# Fitting a nanobody to a Brevibacterium DUF4258 protein

A surface that mixes oily side chains with exposed peptide backbone poses a double problem: a binder must cover the hydrocarbon without leaving polar groups stranded. Here that surface belongs to a DUF4258 domain-containing protein from Brevibacterium, and the binder is a 125-residue nanobody. All structures and effects described come from computational prediction and may differ from real binding.

Target sequence: MQLNITKHARDRFVDRGVTDEDVENAMLHYHTTYPTPKPSVCFEGPGLNGDTLRIWCPPDEAGPEEFTIKSVAWKGVD

Starting nanobody: QVQLVETGGGLVQAGGSLRLSCAASGRTLRNYDMAWFRQAPGTEREFVALINVFGGTQYADSVKGRFVISRDNDKNMAYLQMNSLKSEDTAIYYCGAHYPGGPFDGGKPESYDYWGQGTQVTVSS

Computed backbone of the complex, before any changes:
Amino acid sequence: MQLNITKHARDRFVDRGVTDEDVENAMLHYHTTYPTPKPSVCFEGPGLNGDTLRIWCPPDEAGPEEFTIKSVAWKGVD
Amino acid sequence: QVQLVETGGGLVQAGGSLRLSCAASGRTLRNYDMAWFRQAPGTEREFVALINVFGGTQYADSVKGRFVISRDNDKNMAYLQMNSLKSEDTAIYYCGAHYPGGPFDGGKPESYDYWGQGTQVTVSS
Repeated sequence: MQLNITKHARDRFVDRGVTDEDVENAMLHYHTTYPTPKPSVCFEGPGLNGDTLRIWCPPDEAGPEEFTIKSVAWKGVD
Repeated sequence: QVQLVETGGGLVQAGGSLRLSCAASGRTLRNYDMAWFRQAPGTEREFVALINVFGGTQYADSVKGRFVISRDNDKNMAYLQMNSLKSEDTAIYYCGAHYPGGPFDGGKPESYDYWGQGTQVTVSS
């Protein structure tokens, strides 16, 4: 699996203290998924510290080799 | 709608190998978590293996090190490579697919939205 992380998503990583390793762990171990209104799919899984990370991907971007990440946010943090 | 069809089952001697295939039609599998379950006569459907949309895998303790789940999204297929087969692996094997939405527990058959018809695996001693 390869992750395509846009500049906007990278800015969110920095702003929200999210590492590539947090995202990779959450994607390999997610416990919740759901569609969202923009259309996207949200994946919720654990970051390296065990906190739940939310990861939004485009609904059509589930290609065999690459995923695009539109945004990330820790669950429960303003 | 997703239709799933399992193939590759059959009779095999203990210690042998089989590769099960799950062909999907109607929708691409790339957005689905895929799993294999099995059911022996008189038992409940038992989790064997799953592969999520990002390639993360989980296995039942009874098959770890012997079975390998994989997927090929270009061919719209999921696979279960079964090695070092034992008589207790005899069962009907079912392929299941889960579309992301709501709480997900991959070890529970209730999490899966679509099922194939099953393919029989018989391991002789």

Numbering runs sequentially along each chain, without an antibody scheme. On the target, helical Met27, Leu28 and His29 lead through Tyr30 into a strand carrying His31 to Pro35. Met1, Phe43, Phe67 and the Ala62 to Pro64 loop complete the site. The nanobody approaches with its three binding loops, CDR1, CDR2 and CDR3, and the starting design is our first lead.

## Round 1

The verdict on Phe54 to Tyr, in CDR2, is reduced predicted binding. Phe54 lies against the target's Met1, Met27, Tyr30, Phe43 and Phe67, whereas the tyrosine variant cannot be placed reliably. The added hydroxyl probably suits these largely nonpolar surroundings poorly. The current lead stays.

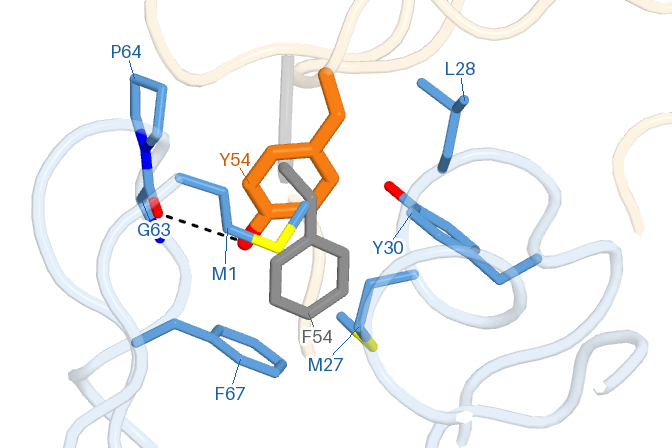
Phe54 to Tyr near target Met1, Met27, Tyr30 and Phe67, with the old side chain gray, the new one orange and target residues blue. These views use one predicted model apiece and draw its polar contacts as dashes; the discussion ignores those that don't recur across predictions.

## Round 2

With Asp33 to Thr, Asn52 to Ser and Val53 to Thr in place, predicted binding falls. All three original residues contact the target's Tyr30. Asp33 in CDR1 and the Val53 backbone hydrogen-bond to it, while Asn52 in CDR2 also bonds to the backbone of target Met27 and Leu28. The variant has no dependable binding geometry, perhaps because this network is disturbed, and is dropped.

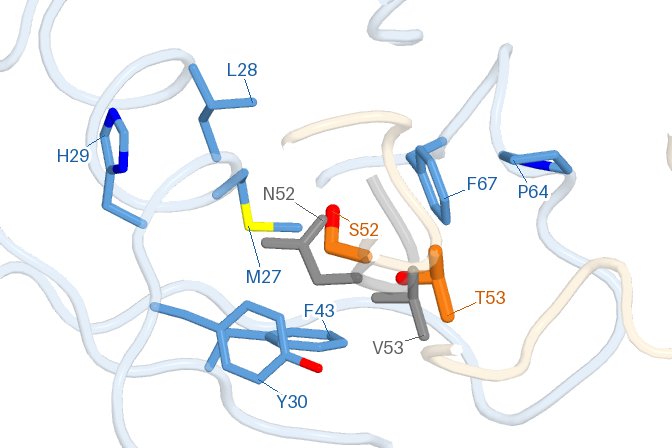
Val53 to Thr and Asn52 to Ser, with target Met27, Leu28, Tyr30 and Phe43.

## Round 3

The thing to know about Arg30 to Lys, Asn31 to Glu and Pro100 to Thr is that together they leave the modelled interaction about level. In CDR1, Lys30 loses arginine's hydrogen bond to the target's Ala62 backbone, and position 31 remains peripheral. In CDR3, Thr100 gains a backbone hydrogen bond to target Thr33 and contact with Phe43. Gains and losses may cancel, and the current lead is retained.

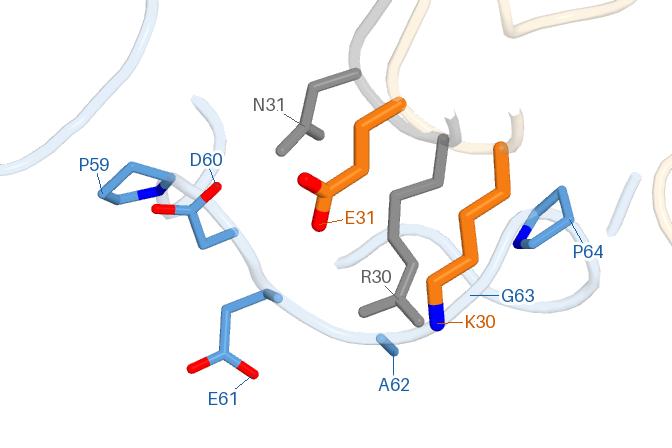
Arg30 to Lys and Asn31 to Glu beside the target stretch from Pro59 to Pro64.

## Round 4

On the matter of Phe104 to Leu, Asp105 to Thr and Gly106 to Glu, all in CDR3, predicted binding improves. Phe104 only grazes the target's Tyr30 and His31, while leucine settles against Tyr30. Positions 105 and 106 make no lasting contact before or after. A better fit for leucine is plausible, though its neighbours could contribute by shaping the loop. All three enter the current lead.

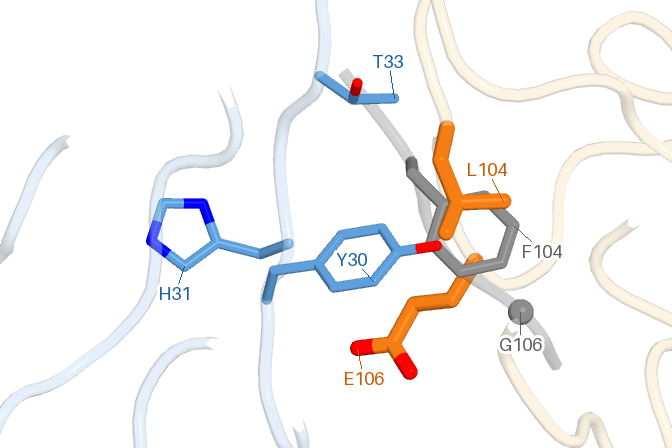
Phe104 to Leu and Gly106 to Glu, with target Tyr30, His31 and Thr33.

## Round 5

The Gly56 to Thr replacement in CDR2 severely compromises predicted affinity. Glycine merely brushes the target's Leu28, yet with threonine the model finds no convincing complex. So faint a contact cannot explain the loss. The loop may need glycine's backbone freedom, or lack room for a side chain. The lead keeps Gly56.

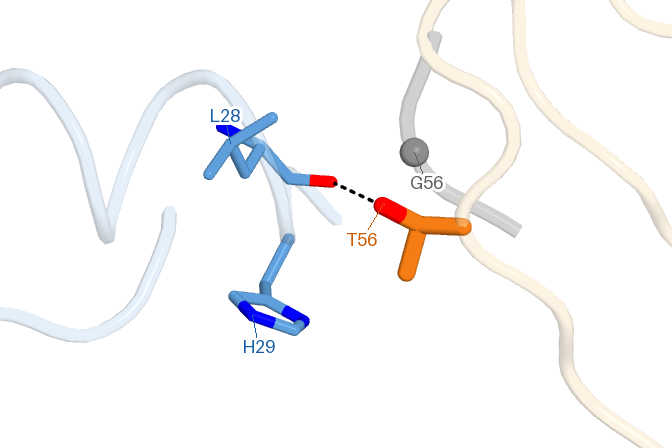
Gly56 to Thr beside target Leu28 and His29.

## Round 6

Once Asn52 to Trp, Tyr99 to Ile and Gly101 to Leu are made, the modelled interaction is badly undermined. Tyr99 only skims the target's Pro59, but the Gly101 backbone bonds to Thr33, and Asn52 bonds to the end of the target helix. Bulky tryptophan is unlikely to reproduce that small amide's geometry. With three changes and an uncertain placement, the cause stays open, and none is kept.

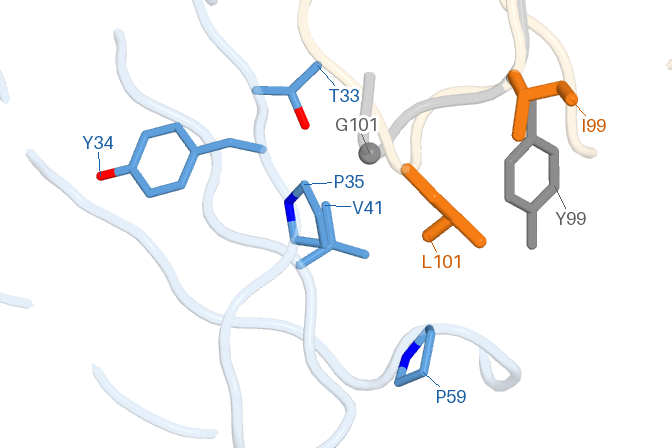
Gly101 to Leu and Tyr99 to Ile, laid onto the earlier design's pose, with target Thr33, Pro35, Val41 and Pro59.

## Round 7

The verdict on Gly56 to Arg is greatly reduced predicted binding. The light touch on target Leu28 again gives way to an unresolved complex. Long, charged arginine has little in common with threonine, which suggests that losing glycine is itself the trouble. The current lead stands.

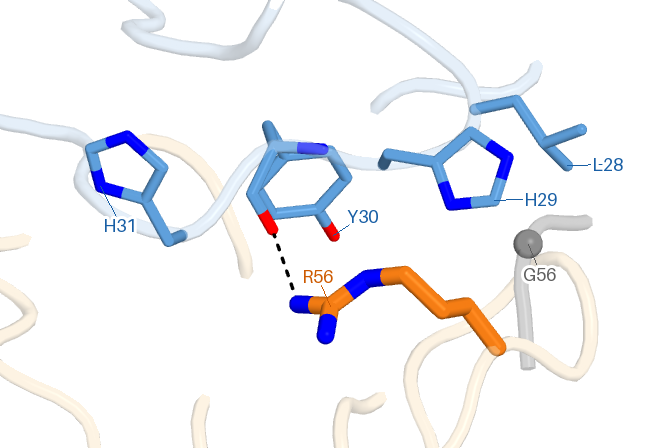
Gly56 to Arg near target Leu28, His29, Tyr30 and His31.

## Round 8

With Gly101 to Leu in place alone, predicted binding falls. Leucine keeps the backbone hydrogen bond to target Thr33 and adds contact with Pro35. The binder's Val53 and Pro100 also gain backbone bonds, to target Tyr30 and Thr33 respectively. These additions do not explain the decline, although strain in CDR3 could. Gly101 stays.

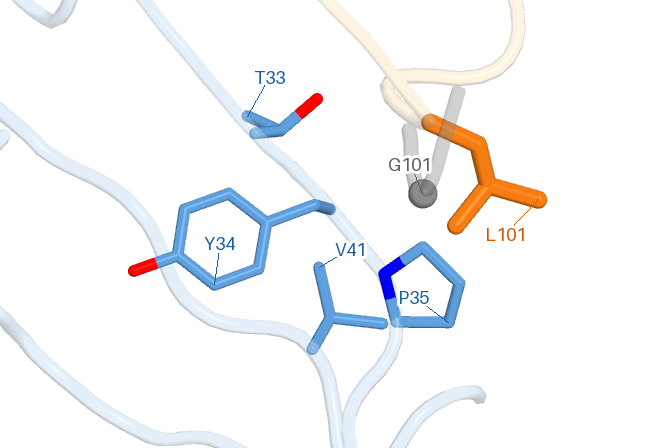
Gly101 to Leu, with target Thr33, Tyr34, Pro35 and Val41.

## Round 9

The thing to know about Arg30 to Ser, Gln58 to Asn and Pro100 to Ile is that they strengthen the predicted interaction. Ser30 gives up contact with the target's Pro64, Asn58 in CDR2 loses a glancing touch on Tyr30, and Ile100 rests on Phe43 as proline does.

The backbone bond to target Thr33 passes from Gly101 to Gly102, while the binder's Pro103 gains contact with Pro35 and its Asp33 with Tyr30. Removing proline's constraint may let CDR3 reseat, but no replacement is isolated. All three go forward.

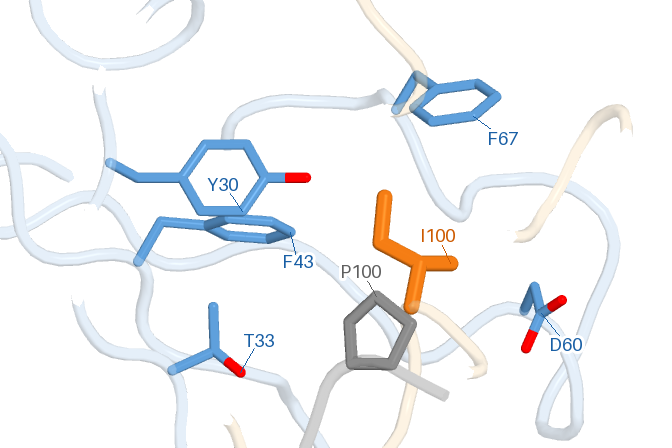
Pro100 to Ile, with target Tyr30, Thr33, Phe43 and Phe67.

## Round 10

On the matter of Asp33 to Thr, Gly56 to Ser and Ile100 to Ser, predicted binding suffers heavily. The set removes the carboxylate that bonds to target Tyr30, the glycine beside Leu28 and the hydrocarbon against Phe43. Any of these might account for the poorly defined complex, and the current lead is unchanged.

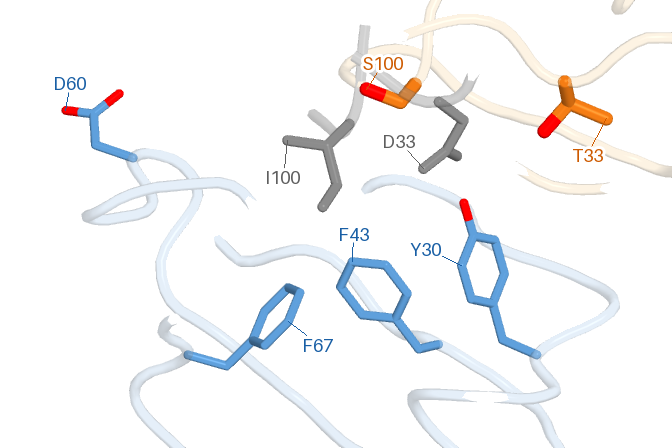
Ile100 to Ser and Asp33 to Thr, with target Tyr30, Phe43 and Phe67.

## Round 11

The Gly102 to Gln, Pro103 to Ser and Leu104 to Glu replacements compromise predicted affinity. In the current lead, Leu104 touches target Tyr30 and Thr33 and pairs backbone to backbone with Thr33, while Glu106 now pairs likewise with His31.

In the variant, Glu104 only grazes His31, the Glu106 pairing disappears, and the binder's Phe54 leaves Met1. Gln102 keeps its bond to Thr33, Ser103 trades Pro35 contact for a backbone bond to Thr33, and Val53 gains contacts. These apparently cannot make up for the lost nonpolar cover and strand pairing, so the set is discarded.

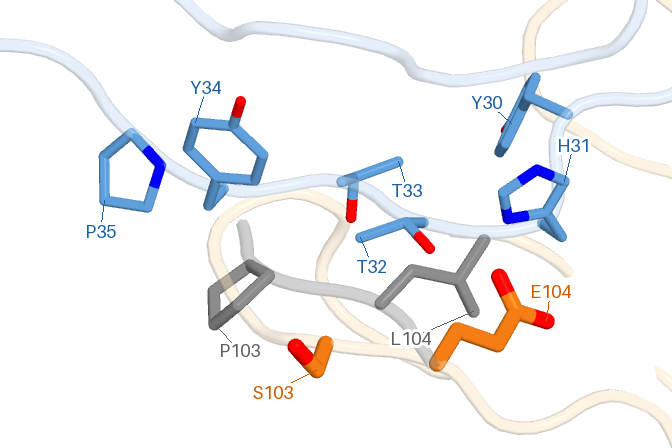
Leu104 to Glu and Pro103 to Ser along the target from Tyr30 to Pro35.

## Round 12

Once Phe54 to Pro is made, the predicted interaction is strengthened. Proline keeps contact with the target's Met1, Tyr30 and Phe67 and gives up Met27, so extra contact is not the explanation. It remains nonpolar, unlike the tip of tyrosine, and may steady CDR2 in a suitable shape. Pro54 joins the current lead.

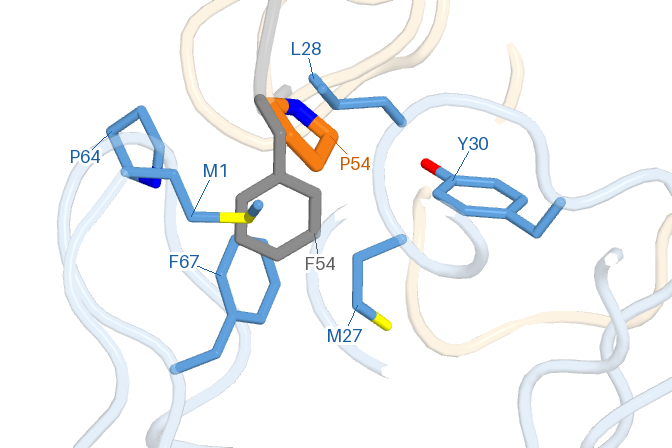
Phe54 to Pro, with target Met1, Met27, Tyr30 and Phe67.

## Round 13

The verdict on Gly56 to Ser, now by itself, is sharply reduced predicted binding. Even this small side chain beside target Leu28 leaves the nanobody without a credible placement. That supports a need for glycine's conformation or very tight clearance, and suggests this replacement could have been enough to spoil round 10. Gly56 remains.

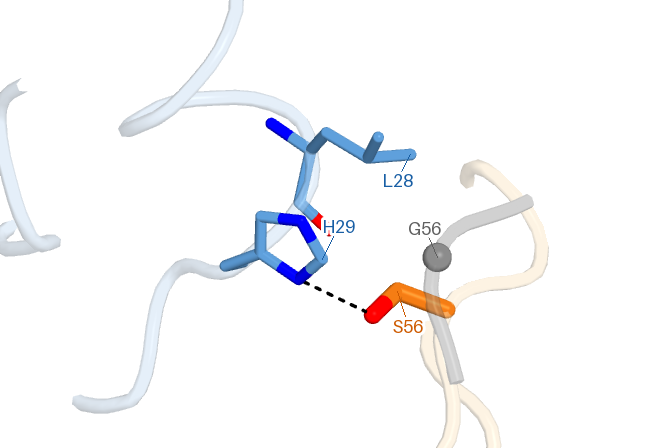
Gly56 to Ser next to target Leu28 and His29.

## Round 14

With Asp33 to Asn, Pro54 to Ser and Gly56 to Pro in place, predicted binding falls steeply. The partner of target Tyr30 loses its charge, and the residue against Met1 and Phe67 turns polar. No reliable complex emerges, but losing Gly56 could suffice, so we learn little about the other two. The current lead holds.

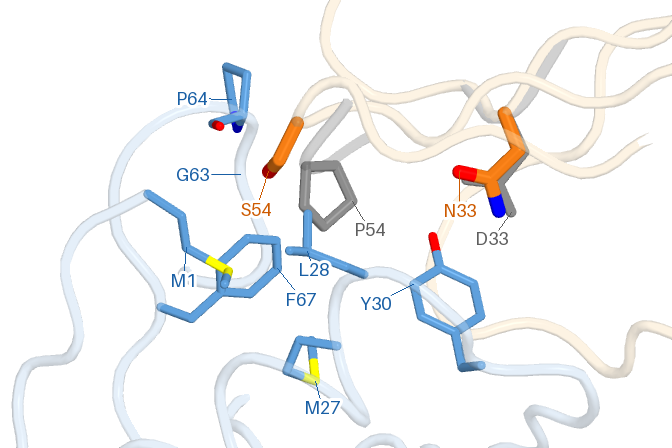
Pro54 to Ser and Asp33 to Asn, laid onto the earlier design's pose, with target Met1, Tyr30 and Phe67.

## Round 15

The thing to know about Asn31 to His, Gly55 to Gln and Gly56 to Asp is that they greatly weaken the modelled interaction. Asn31 only skirts the target's Ala62 to Pro64 loop, and both glycines lightly touch Leu28. The variant's position is uncertain, with the loss of Gly56 again the likeliest cause. Nothing is carried forward.

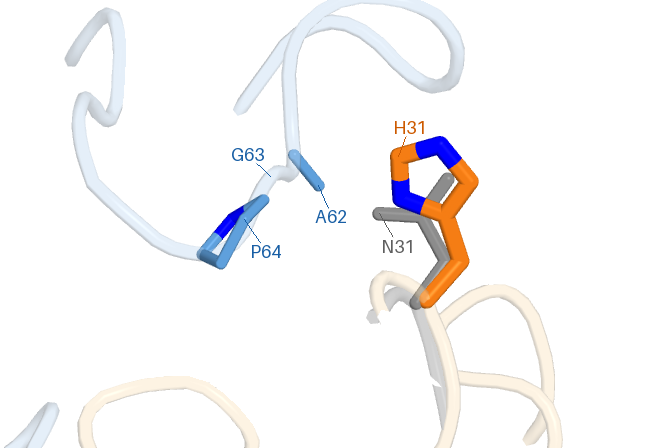
Asn31 to His, laid onto the earlier design's pose, beside target Ala62, Gly63 and Pro64.

## Round 16

On the matter of Ser30 to Gly, Asn52 to Asp and Glu106 to Leu, predicted binding suffers badly, and the variant cannot be positioned with any assurance. Ser30 is marginal, near target Pro64, while Glu106 lies against His31 and pairs with its backbone. Asn52 is a reasonable suspect, since aspartate cannot donate hydrogen bonds to the carbonyls of target Met27 and Leu28, but it is not tested alone. The current lead stays.

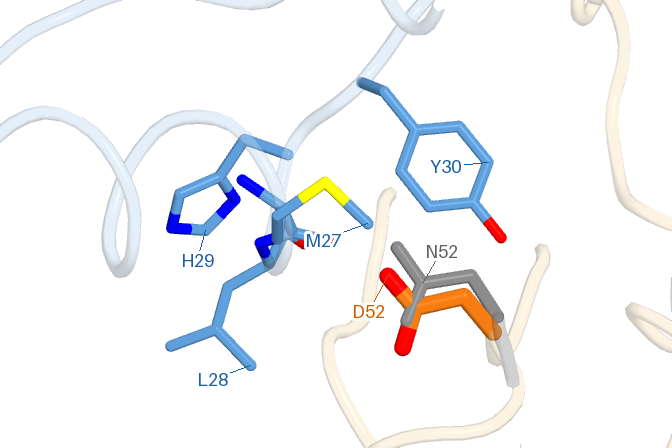
Asn52 to Asp, laid onto the earlier design's pose, with target Met27, Leu28, His29 and Tyr30.

## Round 17

The Pro54 to Ile, Thr57 to Ser and Ile100 to Phe replacements boost predicted affinity. Ile54 keeps the target's Met1 and Phe67 and exchanges Tyr30 for Leu28. Position 57 in CDR2 goes from a faint touch to a backbone hydrogen bond with His29. Where Ile100 meets Phe43 and Phe67, Phe100 also reaches Tyr30, Ala62, Gly63 and Pro64.

The ring seems to fill this aromatic-lined space better, though the credit is shared. The binder's Asn52 loses its bond to Met27, Pro103 leaves Pro35, and Leu104 lies less closely against Thr33. All three replacements are adopted.

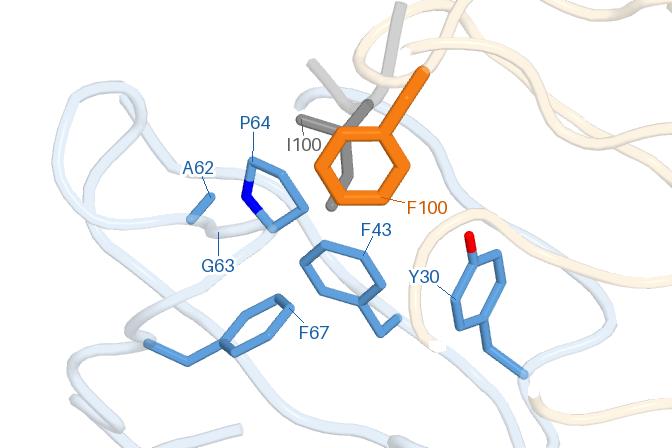
Ile100 to Phe among target Tyr30, Phe43, Ala62, Gly63, Pro64 and Phe67.

## Round 18

Once Ile54 to Leu, Gly56 to Trp and Thr105 to Leu are made, the predicted interaction is severely undermined, with no trustworthy arrangement of the two proteins. Leucine is a conservative change against target Met1, Leu28 and Phe67, and Thr105 only brushes His31 and Thr32. Tryptophan in place of Gly56 is the probable cause, and the set is dropped.

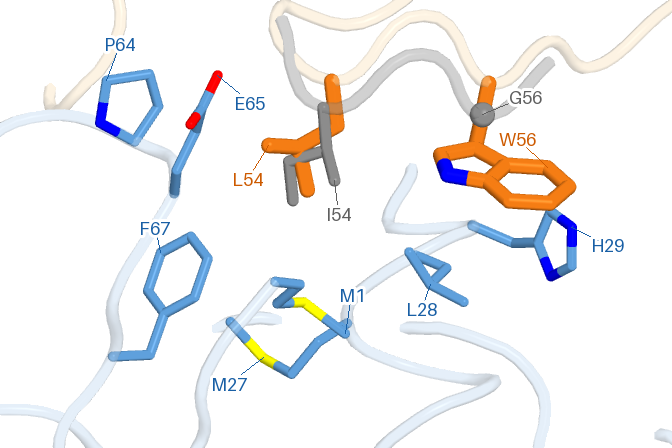
Ile54 to Leu and Gly56 to Trp, with target Met1, Leu28, His29 and Phe67.

## The final design and its site

The best design is the lead from round 17. Its predicted binding is far better than that of the start, and its interface is modelled with confidence. It carries Ser30, Ile54, Ser57, Asn58, Phe100, Leu104, Thr105 and Glu106.

Final nanobody: QVQLVETGGGLVQAGGSLRLSCAASGRTLSNYDMAWFRQAPGTEREFVALINVIGGSNYADSVKGRFVISRDNDKNMAYLQMNSLKSEDTAIYYCGAHYFGGPLTEGKPESYDYWGQGTQVTVSS

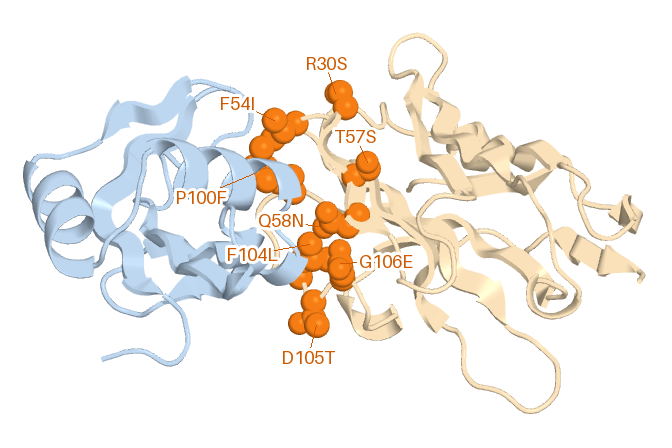
The whole final complex, with the target pale blue, the binder pale orange and side chains that differ from the start as orange spheres.

The predictions favor nonpolar cover for the target's aromatic patch. Binder position 100 accommodates phenylalanine among target Tyr30, Phe43 and Phe67, and Leu104 adds cover on Tyr30. Position 54, against Met1 and Phe67, does well with proline or, in combination, isoleucine.

Around this patch, they favor well-placed hydrogen bonds. The binder's Asp33 bonds to target Tyr30, Asn52 to the Leu28 backbone, and Ser57 and Asn58 to His29, with Asn58 also reaching the Tyr30 backbone. CDR3 follows the target strand through backbone bonds from Gly102 and Leu104 to Thr33, and from Glu106 to His31. Asp33 and Asn52 are worth keeping, although they are only ever replaced in groups.

The predictions argue against tyrosine at binder position 54, leucine at 101 and an all-polar stretch from 102 to 104. Most consistently, they favor leaving Gly56 alone: it makes almost no contact, yet every variant that replaces it is expected to bind far worse.